The target is a DNA-binding protein from Actinomycetes, or possibly one domain of it. The site on it spans helical surface and a short loop, and the binder is an antibody Fv.

Target sequence: MPEQEVATEPVLYRVKDAMAVLRMSKTVIYELIRAGRLRTVKEGRTRFVPASAIAEYVALLEREAGGRK

Starting binder: VH: QVQLQQSGPELVRPGVSVKISCKGSGYTFTDYDMHWVKQSHAESLEWIGVIDPDDGFINYNQKFKDKATMTVDISSSTAYLELARLTSEDSAIYYCARTDDDSIAFAYWGQGTLVTVSS VL: DIVMTQTPKFLLVSAGDKVTITCKASQSVFDFLTWYQQKPGQSPKLLIYYASRRHTGVPDRFTGSGYGTDFTFTISTVQAEDLAVYFCQQLFSYPLTFGGGTKVEIK

The two are predicted to dock like this:
Amino acid sequence: MPEQEVATEPVLYRVKDAMAVLRMSKTVIYELIRAGRLRTVKEGRTRFVPASAIAEYVALLEREAGGRK
Amino acid sequence: QVQLQQSGPELVRPGVSVKISCKGSGYTFTDYDMHWVKQSHAESLEWIGVIDPDDGFINYNQKFKDKATMTVDISSSTAYLELARLTSEDSAIYYCARTDDDSIAFAYWGQGTLVTVSS
Amino acid sequence: DIVMTQTPKFLLVSAGDKVTITCKASQSVFDFLTWYQQKPGQSPKLLIYYASRRHTGVPDRFTGSGYGTDFTFTISTVQAEDLAVYFCQQLFSYPLTFGGGTKVEIK
Repeated sequence: MPEQEVATEPVLYRVKDAMAVLRMSKTVIYELIRAGRLRTVKEGRTRFVPASAIAEYVALLEREAGGRK
Repeated sequence: QVQLQQSGPELVRPGVSVKISCKGSGYTFTDYDMHWVKQSHAESLEWIGVIDPDDGFINYNQKFKDKATMTVDISSSTAYLELARLTSEDSAIYYCARTDDDSIAFAYWGQGTLVTVSS
Repeated sequence: DIVMTQTPKFLLVSAGDKVTITCKASQSVFDFLTWYQQKPGQSPKLLIYYASRRHTGVPDRFTGSGYGTDFTFTISTVQAEDLAVYFCQQLFSYPLTFGGGTKVEIK
């Protein structure tokens, strides 16, 4: 079942797909990656954003918004 | 030495199309996205869209989706903005702009191309 | 679309005055907020990025602050060459919208 590799668990998003999920411009998502605020993994020449990295980033934003009063 | 050189002013009749060029020099053209911005008057800047010369990624401001077409010619390091079926509301200065690595903001701008649509 | 509401639209000031311009975003853009200066007959020039960082070569009389939805741009001691229109722009989400601009004139 080659199509079952994404059954339930870590979903890897291509950067373009992560942009759609996060509703971010391309410039912003690459800056977040460069700054280490959005974790990625490389598979060959392709950069992916794990679903867990998206969750970590959302949690980071929630902490920063809370700290800004 | 990054430079964005735009084509000269256009005076056109309503209903005609115009194609504006923006030649990038002093950098690797395919490494950076090209943005287009419309200035209708001194206090009105509107983002038209972005095109990635490397993979063809495009995002249009929905307002300009049926008006503007962005293309690139990698061999000449030139981006193009085509404006269709011009009306007086399309009279404006049109800019190309590129980000830099540090600020991610539009650090480099072309000199602008004045488009005048006469009735 | 994220609407950027920039105020005031116009300021007439004397050299040496403090200029304050605000931008309010209709939803959070975090710190992805930029300020440009456009002098008559020129292309826009980047002044401030990440809400508060000065671009290379920008004098320290130009400052920015803010996070989220409320942003402020200040010229601490305005000079004659600061006659320009100033724009904010958010870079967080497409379309990359600008504020309506603030024209600053010097008496």

All structures and binding effects here are computed, not measured. Binder residues carry H: or L: for the heavy or light chain and are numbered sequentially along each; unprefixed residues belong to the target.

At the start, H:Asp33 and H:Asp52 form salt bridges with Lys26, and H:Phe57 lies against the same lysine. CDR-L3 follows the target loop from Arg23 to Ser25, while H:Ile104 and L:Tyr50 meet Glu31. Each trial is compared with the parent sequence, meaning the best design so far.

Q: Say we engineer H:F57L/L:L96P into the binder. Gain, loss, or no real change in binding?

A: A predicted loss. In the parent sequence, H:Phe57 of CDR-H2 rests on Met19 and Lys26, and L:Leu96 of CDR-L3 grazes Ser25. The variant cannot be placed reliably on the target. Losing the aromatic ring or constraining the loop with proline could each be responsible.

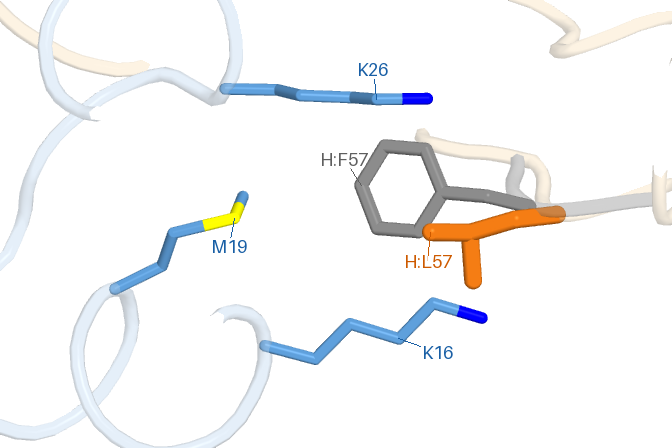
H:F57L overlaid on the parent pose near Lys16, Met19 and Lys26, with the old side chain gray, the new one orange and target residues blue. These views use one predicted model apiece and draw its polar contacts as dashes; the text follows the consensus of the predictions, so the two can differ.

Q: Does H:I104L/L:L91A weaken or strengthen the association with the target?

A: It is predicted to weaken it. H:Ile104 in CDR-H3 lies against Thr27 and Glu31, and the backbone of L:Leu91 in CDR-L3 hydrogen-bonds to Ser25. Reshaping one hydrophobic side chain and shortening another may loosen the fit, but the new pose is uncertain and the effects cannot be separated.

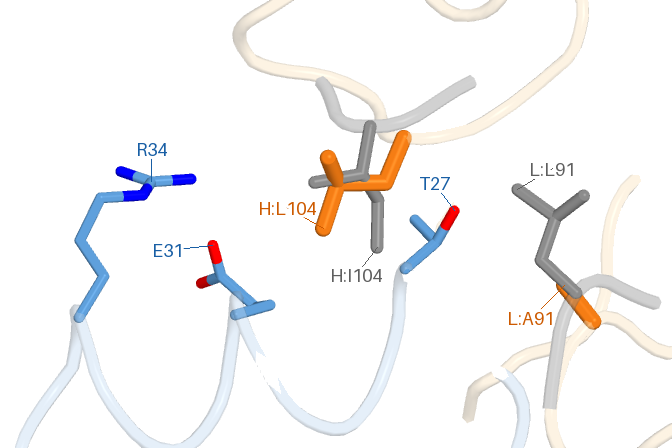
H:I104L/L:L91A, with Thr27, Glu31 and Arg34.

Q: What is the expected binding outcome of H:D52N/L:Y94T?

A: Probably diminished binding. Asparagine lacks the charge that H:Asp52 in CDR-H2 offers Lys26. Threonine lacks the reach of L:Tyr94 in CDR-L3, which touches Ser25 and hydrogen-bonds to the Lys26 backbone. Either could matter, and no dependable structure emerges.

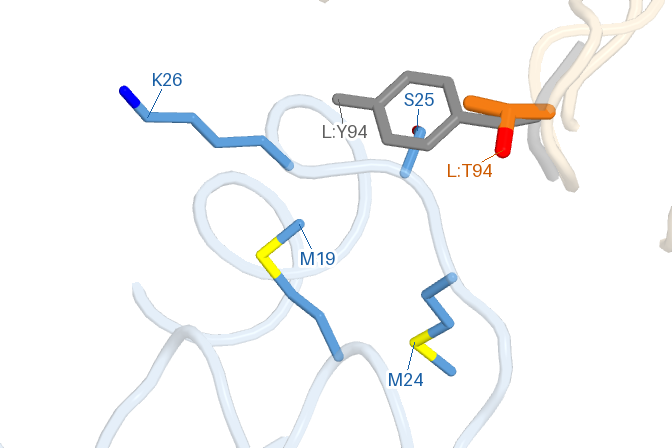
L:Y94T overlaid on the parent pose, beside Met19, Met24, Ser25 and Lys26.

Q: If L:F32Y/L:Y94D were built, would it beat the parent sequence at binding?

A: Most likely yes, by prediction, and it becomes the parent sequence. L:Tyr32 in CDR-L1 sits on Val28 just as phenylalanine does. L:Asp94 stays against Ser25 but gives up the hydrogen bond to Lys26. Elsewhere, the H:Ile58 backbone gains a hydrogen bond to Lys16, and L:Phe30 leaves Leu61. These exchanges do not clearly explain the gain, and neither substitution can claim it alone.

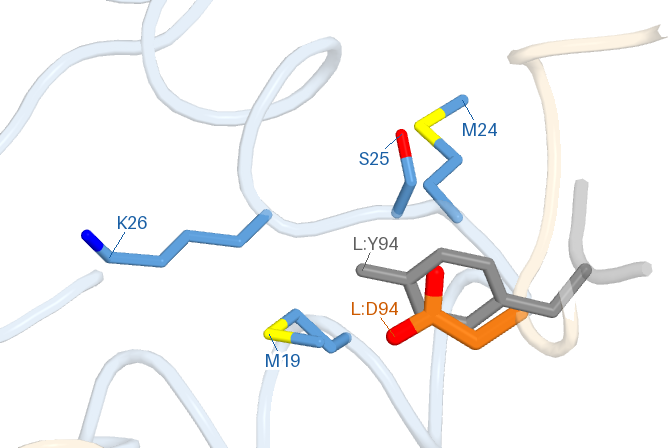
L:Y94D, with Met19, Met24, Ser25 and Lys26.

Q: True or false: H:D33N would cost the binder some of its binding.

A: True, and the predicted loss is large. H:Asp33 in CDR-H1 both presses against Lys26 and pairs with its charge. Asparagine is nearly the same size but neutral, and the variant has no well-defined pose, which suggests that the charge is what counts.

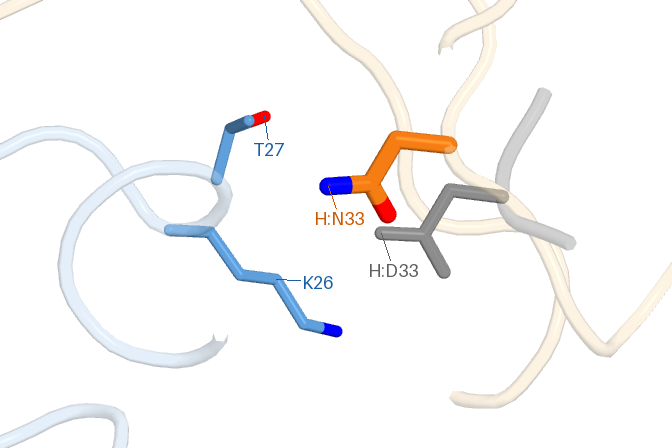
H:D33N, with Lys26 and Thr27.

Q: Say we introduce H:D52Y/L:F92Y. Gain, loss, or no real change?

A: A large computed loss. H:Asp52 supplies the other salt bridge to Lys26, while L:Phe92 in CDR-L3 covers Met24 and shares a backbone hydrogen bond with Ser25. Trading the acid for a bulky neutral ring is a plausible cause, but without a trustworthy pose the added hydroxyl on L:Tyr92 remains a suspect too.

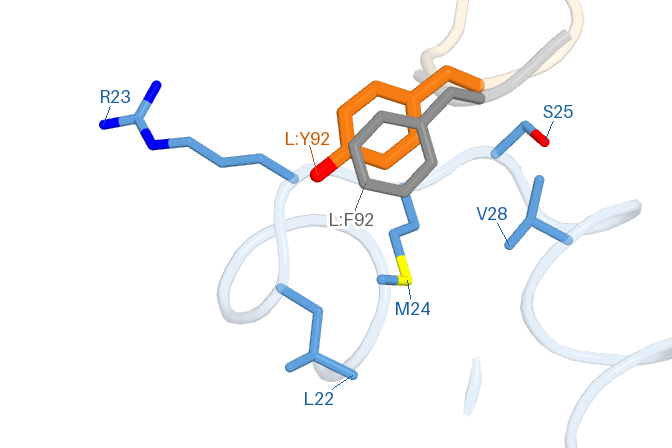
L:F92Y, with Leu22, Arg23, Met24, Ser25 and Val28.

Q: Does L:D94A weaken or strengthen the association?

A: It weakens it sharply in the prediction. Alanine removes the carboxylate from L:Asp94, which lies against Ser25, and the binder's placement becomes uncertain. A negative charge may suit the neighbourhood of Lys26, although this aspartate shows no salt bridge.

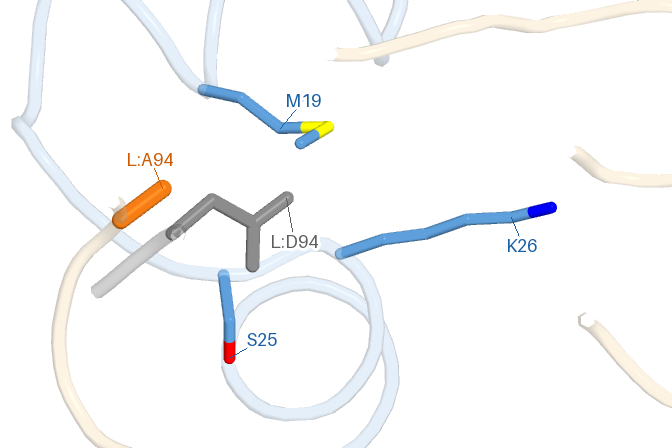
L:D94A, with Met19, Ser25 and Lys26.

Q: What should we expect from H:F57Y?

A: Diminished binding is expected. H:Phe57 now contacts Lys16 as well as Met19 and Lys26. Tyrosine keeps the ring, but its hydroxyl may fit poorly among the methionine and the lysines' hydrocarbon stems. The variant's structure is too uncertain to confirm this.

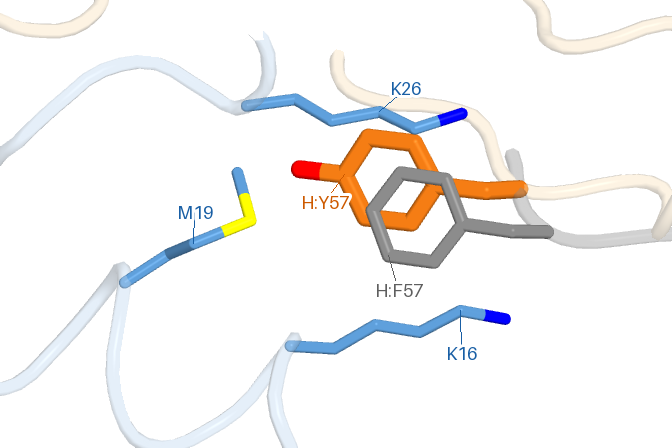
H:F57Y, with Lys16, Met19 and Lys26.

Q: Assuming L:L91T were built, would it outdo the parent sequence?

A: Probably not; it is predicted to fall short. L:Leu91 bonds to Ser25 through its backbone, which threonine could also do, yet no convincing pose results. Perhaps a smaller, more polar side chain supports CDR-L3 less well.

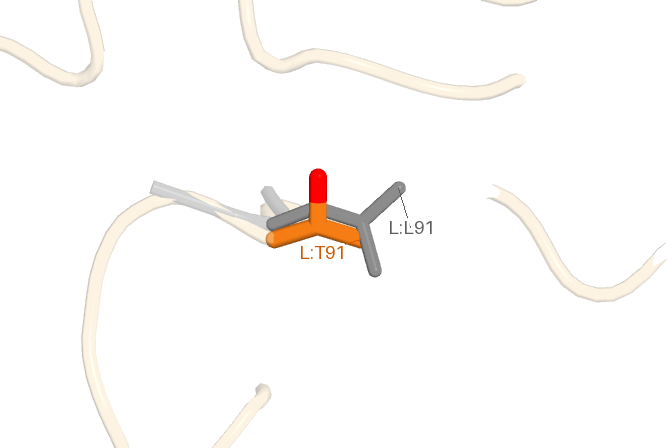
L:L91T, with no target residue close enough to draw.

Q: True or false: L:D94T would sacrifice some binding.

A: True; predicted binding falls steeply. Threonine is polar and close to aspartate in size, but the parent's contact with Ser25 gives way to an unsettled complex. Taken with the alanine result, this suggests that the carboxylate of L:Asp94 offers something a small neutral side chain cannot.

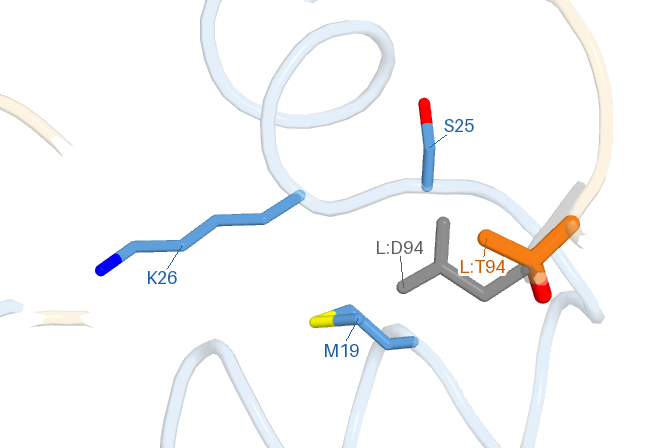
L:D94T, with Met19, Ser25 and Lys26.

Q: Suppose we make L:L91I. Gain, loss, or no real change?

A: A predicted gain, and this is the new parent sequence. The backbone hydrogen bond to Ser25 persists, while the one between H:Ile58 and Lys16 disappears, so the contacts do not explain the improvement. Isoleucine branches near the backbone like threonine but is hydrophobic like leucine, and that combination may brace the loop.

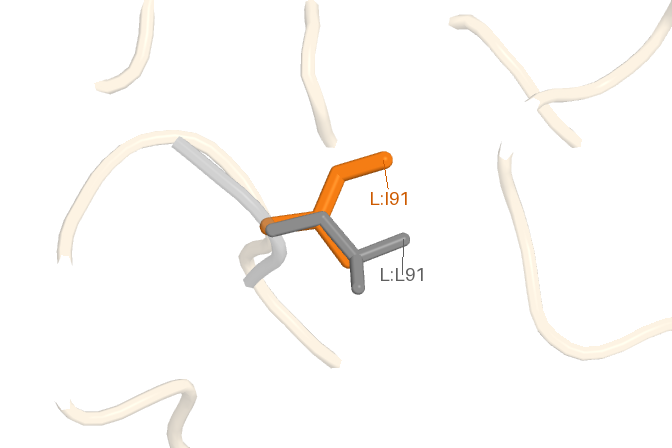
L:L91I, with no target residue within drawing range.

Q: Does H:I104R weaken or strengthen the association?

A: It greatly weakens the modelled association. Like isoleucine, arginine contacts Thr27, and it replaces packing against Glu31 with a salt bridge. However, it also brings a positive charge close to Arg34. That repulsion, perhaps with the lost packing, appears to outweigh the new pairing.

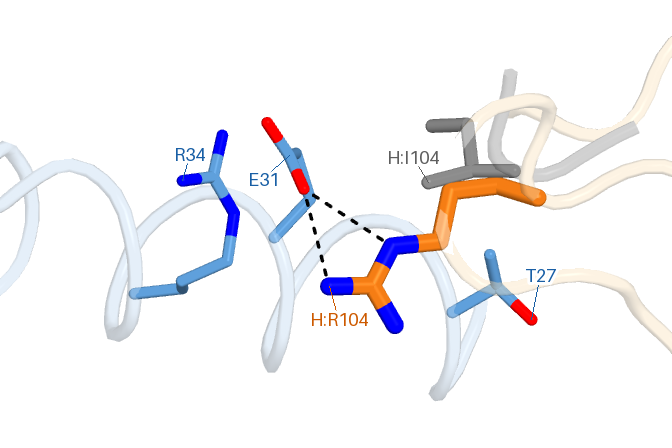
H:I104R, with Thr27, Glu31 and Arg34.

Q: What is the expected outcome of L:Y50R?

A: Improved binding is expected, and the substitution joins the parent sequence. L:Tyr50 in CDR-L2, hydrogen-bonded to Glu31 in the starting design, by now only brushes it. Arginine turns that marginal contact into a salt bridge. Unlike H:Arg104, it seems to reach Glu31 without crowding Arg34.

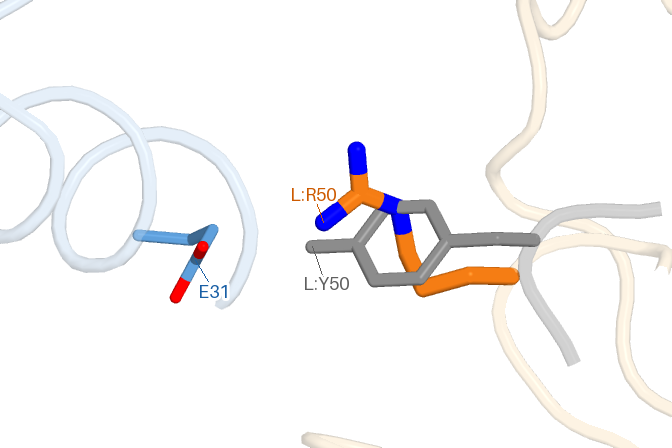
L:Y50R, with Glu31.

Q: If L:F92K were built, would it bind better than the parent sequence?

A: Probably not; they are predicted to be about even, so L:Phe92 stays. Lysine keeps the backbone bond with Ser25 and trades packing against Met24 for a hydrogen bond to the Arg23 backbone. Meanwhile L:Phe30 picks up contact with Met24, which may help compensate.

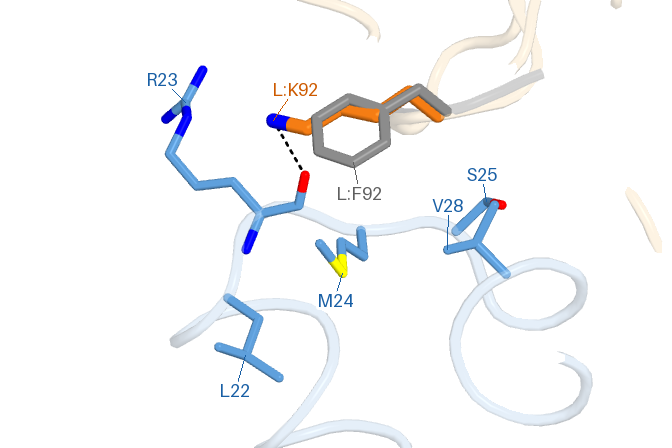
L:F92K, with Leu22, Arg23, Met24, Ser25 and Val28.

Q: True or false: L:I91L would cost some binding.

A: True, predicted binding drops, and L:Ile91 is kept. Both residues make the same backbone bond to Ser25. The preference for isoleucine therefore holds with L:Arg50 present, and may reflect packing within the binder.

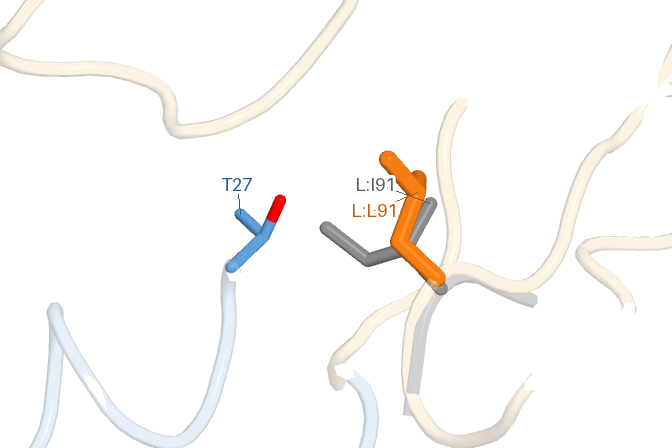
L:I91L, with Thr27.

Q: Say we engineer in L:L96F. Gain, loss, or no real change?

A: No real change is predicted, and L:Leu96 remains. Phenylalanine settles against Ser25, which leucine only skims, but H:Asp33 loses its packing against Lys26. The two effects may cancel.

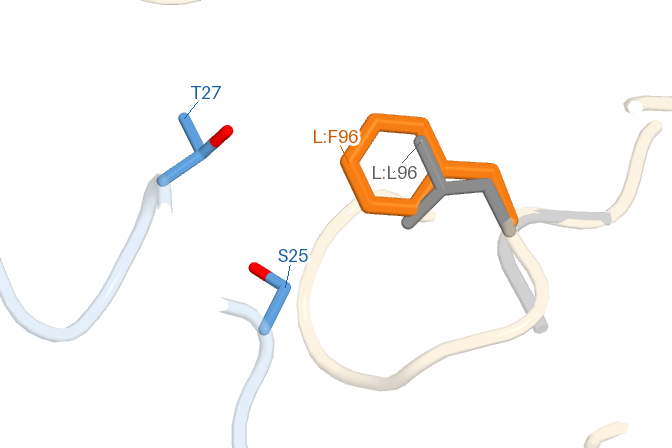
L:L96F, with Ser25 and Thr27.

The best design overall carries L:F32Y/L:Y50R/L:L91I/L:Y94D. Its predicted binding is far better than that of the starting design, with moderate confidence in the modelled interface.

Final sequence: VH: QVQLQQSGPELVRPGVSVKISCKGSGYTFTDYDMHWVKQSHAESLEWIGVIDPDDGFINYNQKFKDKATMTVDISSSTAYLELARLTSEDSAIYYCARTDDDSIAFAYWGQGTLVTVSS VL: DIVMTQTPKFLLVSAGDKVTITCKASQSVFDYLTWYQQKPGQSPKLLIYRASRRHTGVPDRFTGSGYGTDFTFTISTVQAEDLAVYFCQQIFSDPLTFGGGTKVEIK

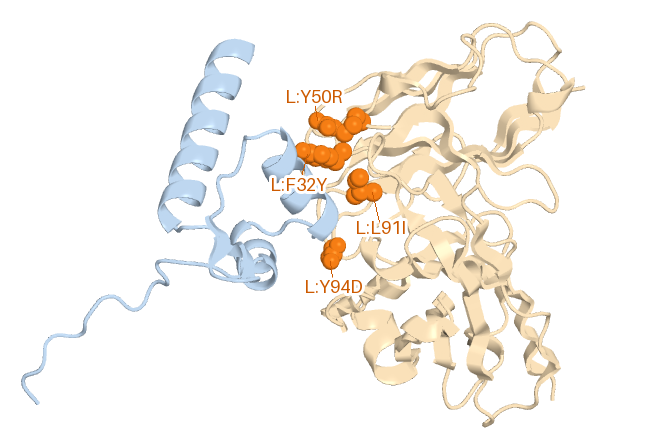
The whole final complex, with the target pale blue, the binder pale orange and the side chains that differ from the start as orange spheres.

The predictions favor a binder that surrounds Lys26 with the acids H:Asp33 and H:Asp52 and the plain aromatic ring of H:Phe57, although H:Asp52 is tested only in paired substitutions. Along the loop from Arg23 to Ser25, they favor a CDR-L3 that makes backbone hydrogen bonds, with hydrophobic, branched L:Ile91 and acidic L:Asp94. L:Tyr32 covers Val28, but its own contribution is unresolved. At Glu31, they favor hydrophobic packing from H:Ile104 and a positive charge from L:Arg50.

There is some freedom at L:Phe92, which tolerates lysine, and at L:Leu96, which tolerates phenylalanine. The changes to avoid, by these predictions, are neutralizing the acids near Lys26, adding a hydroxyl to H:Phe57, putting a small polar residue in place of L:Ile91, and reaching for Glu31 with a positive charge that lands beside Arg34.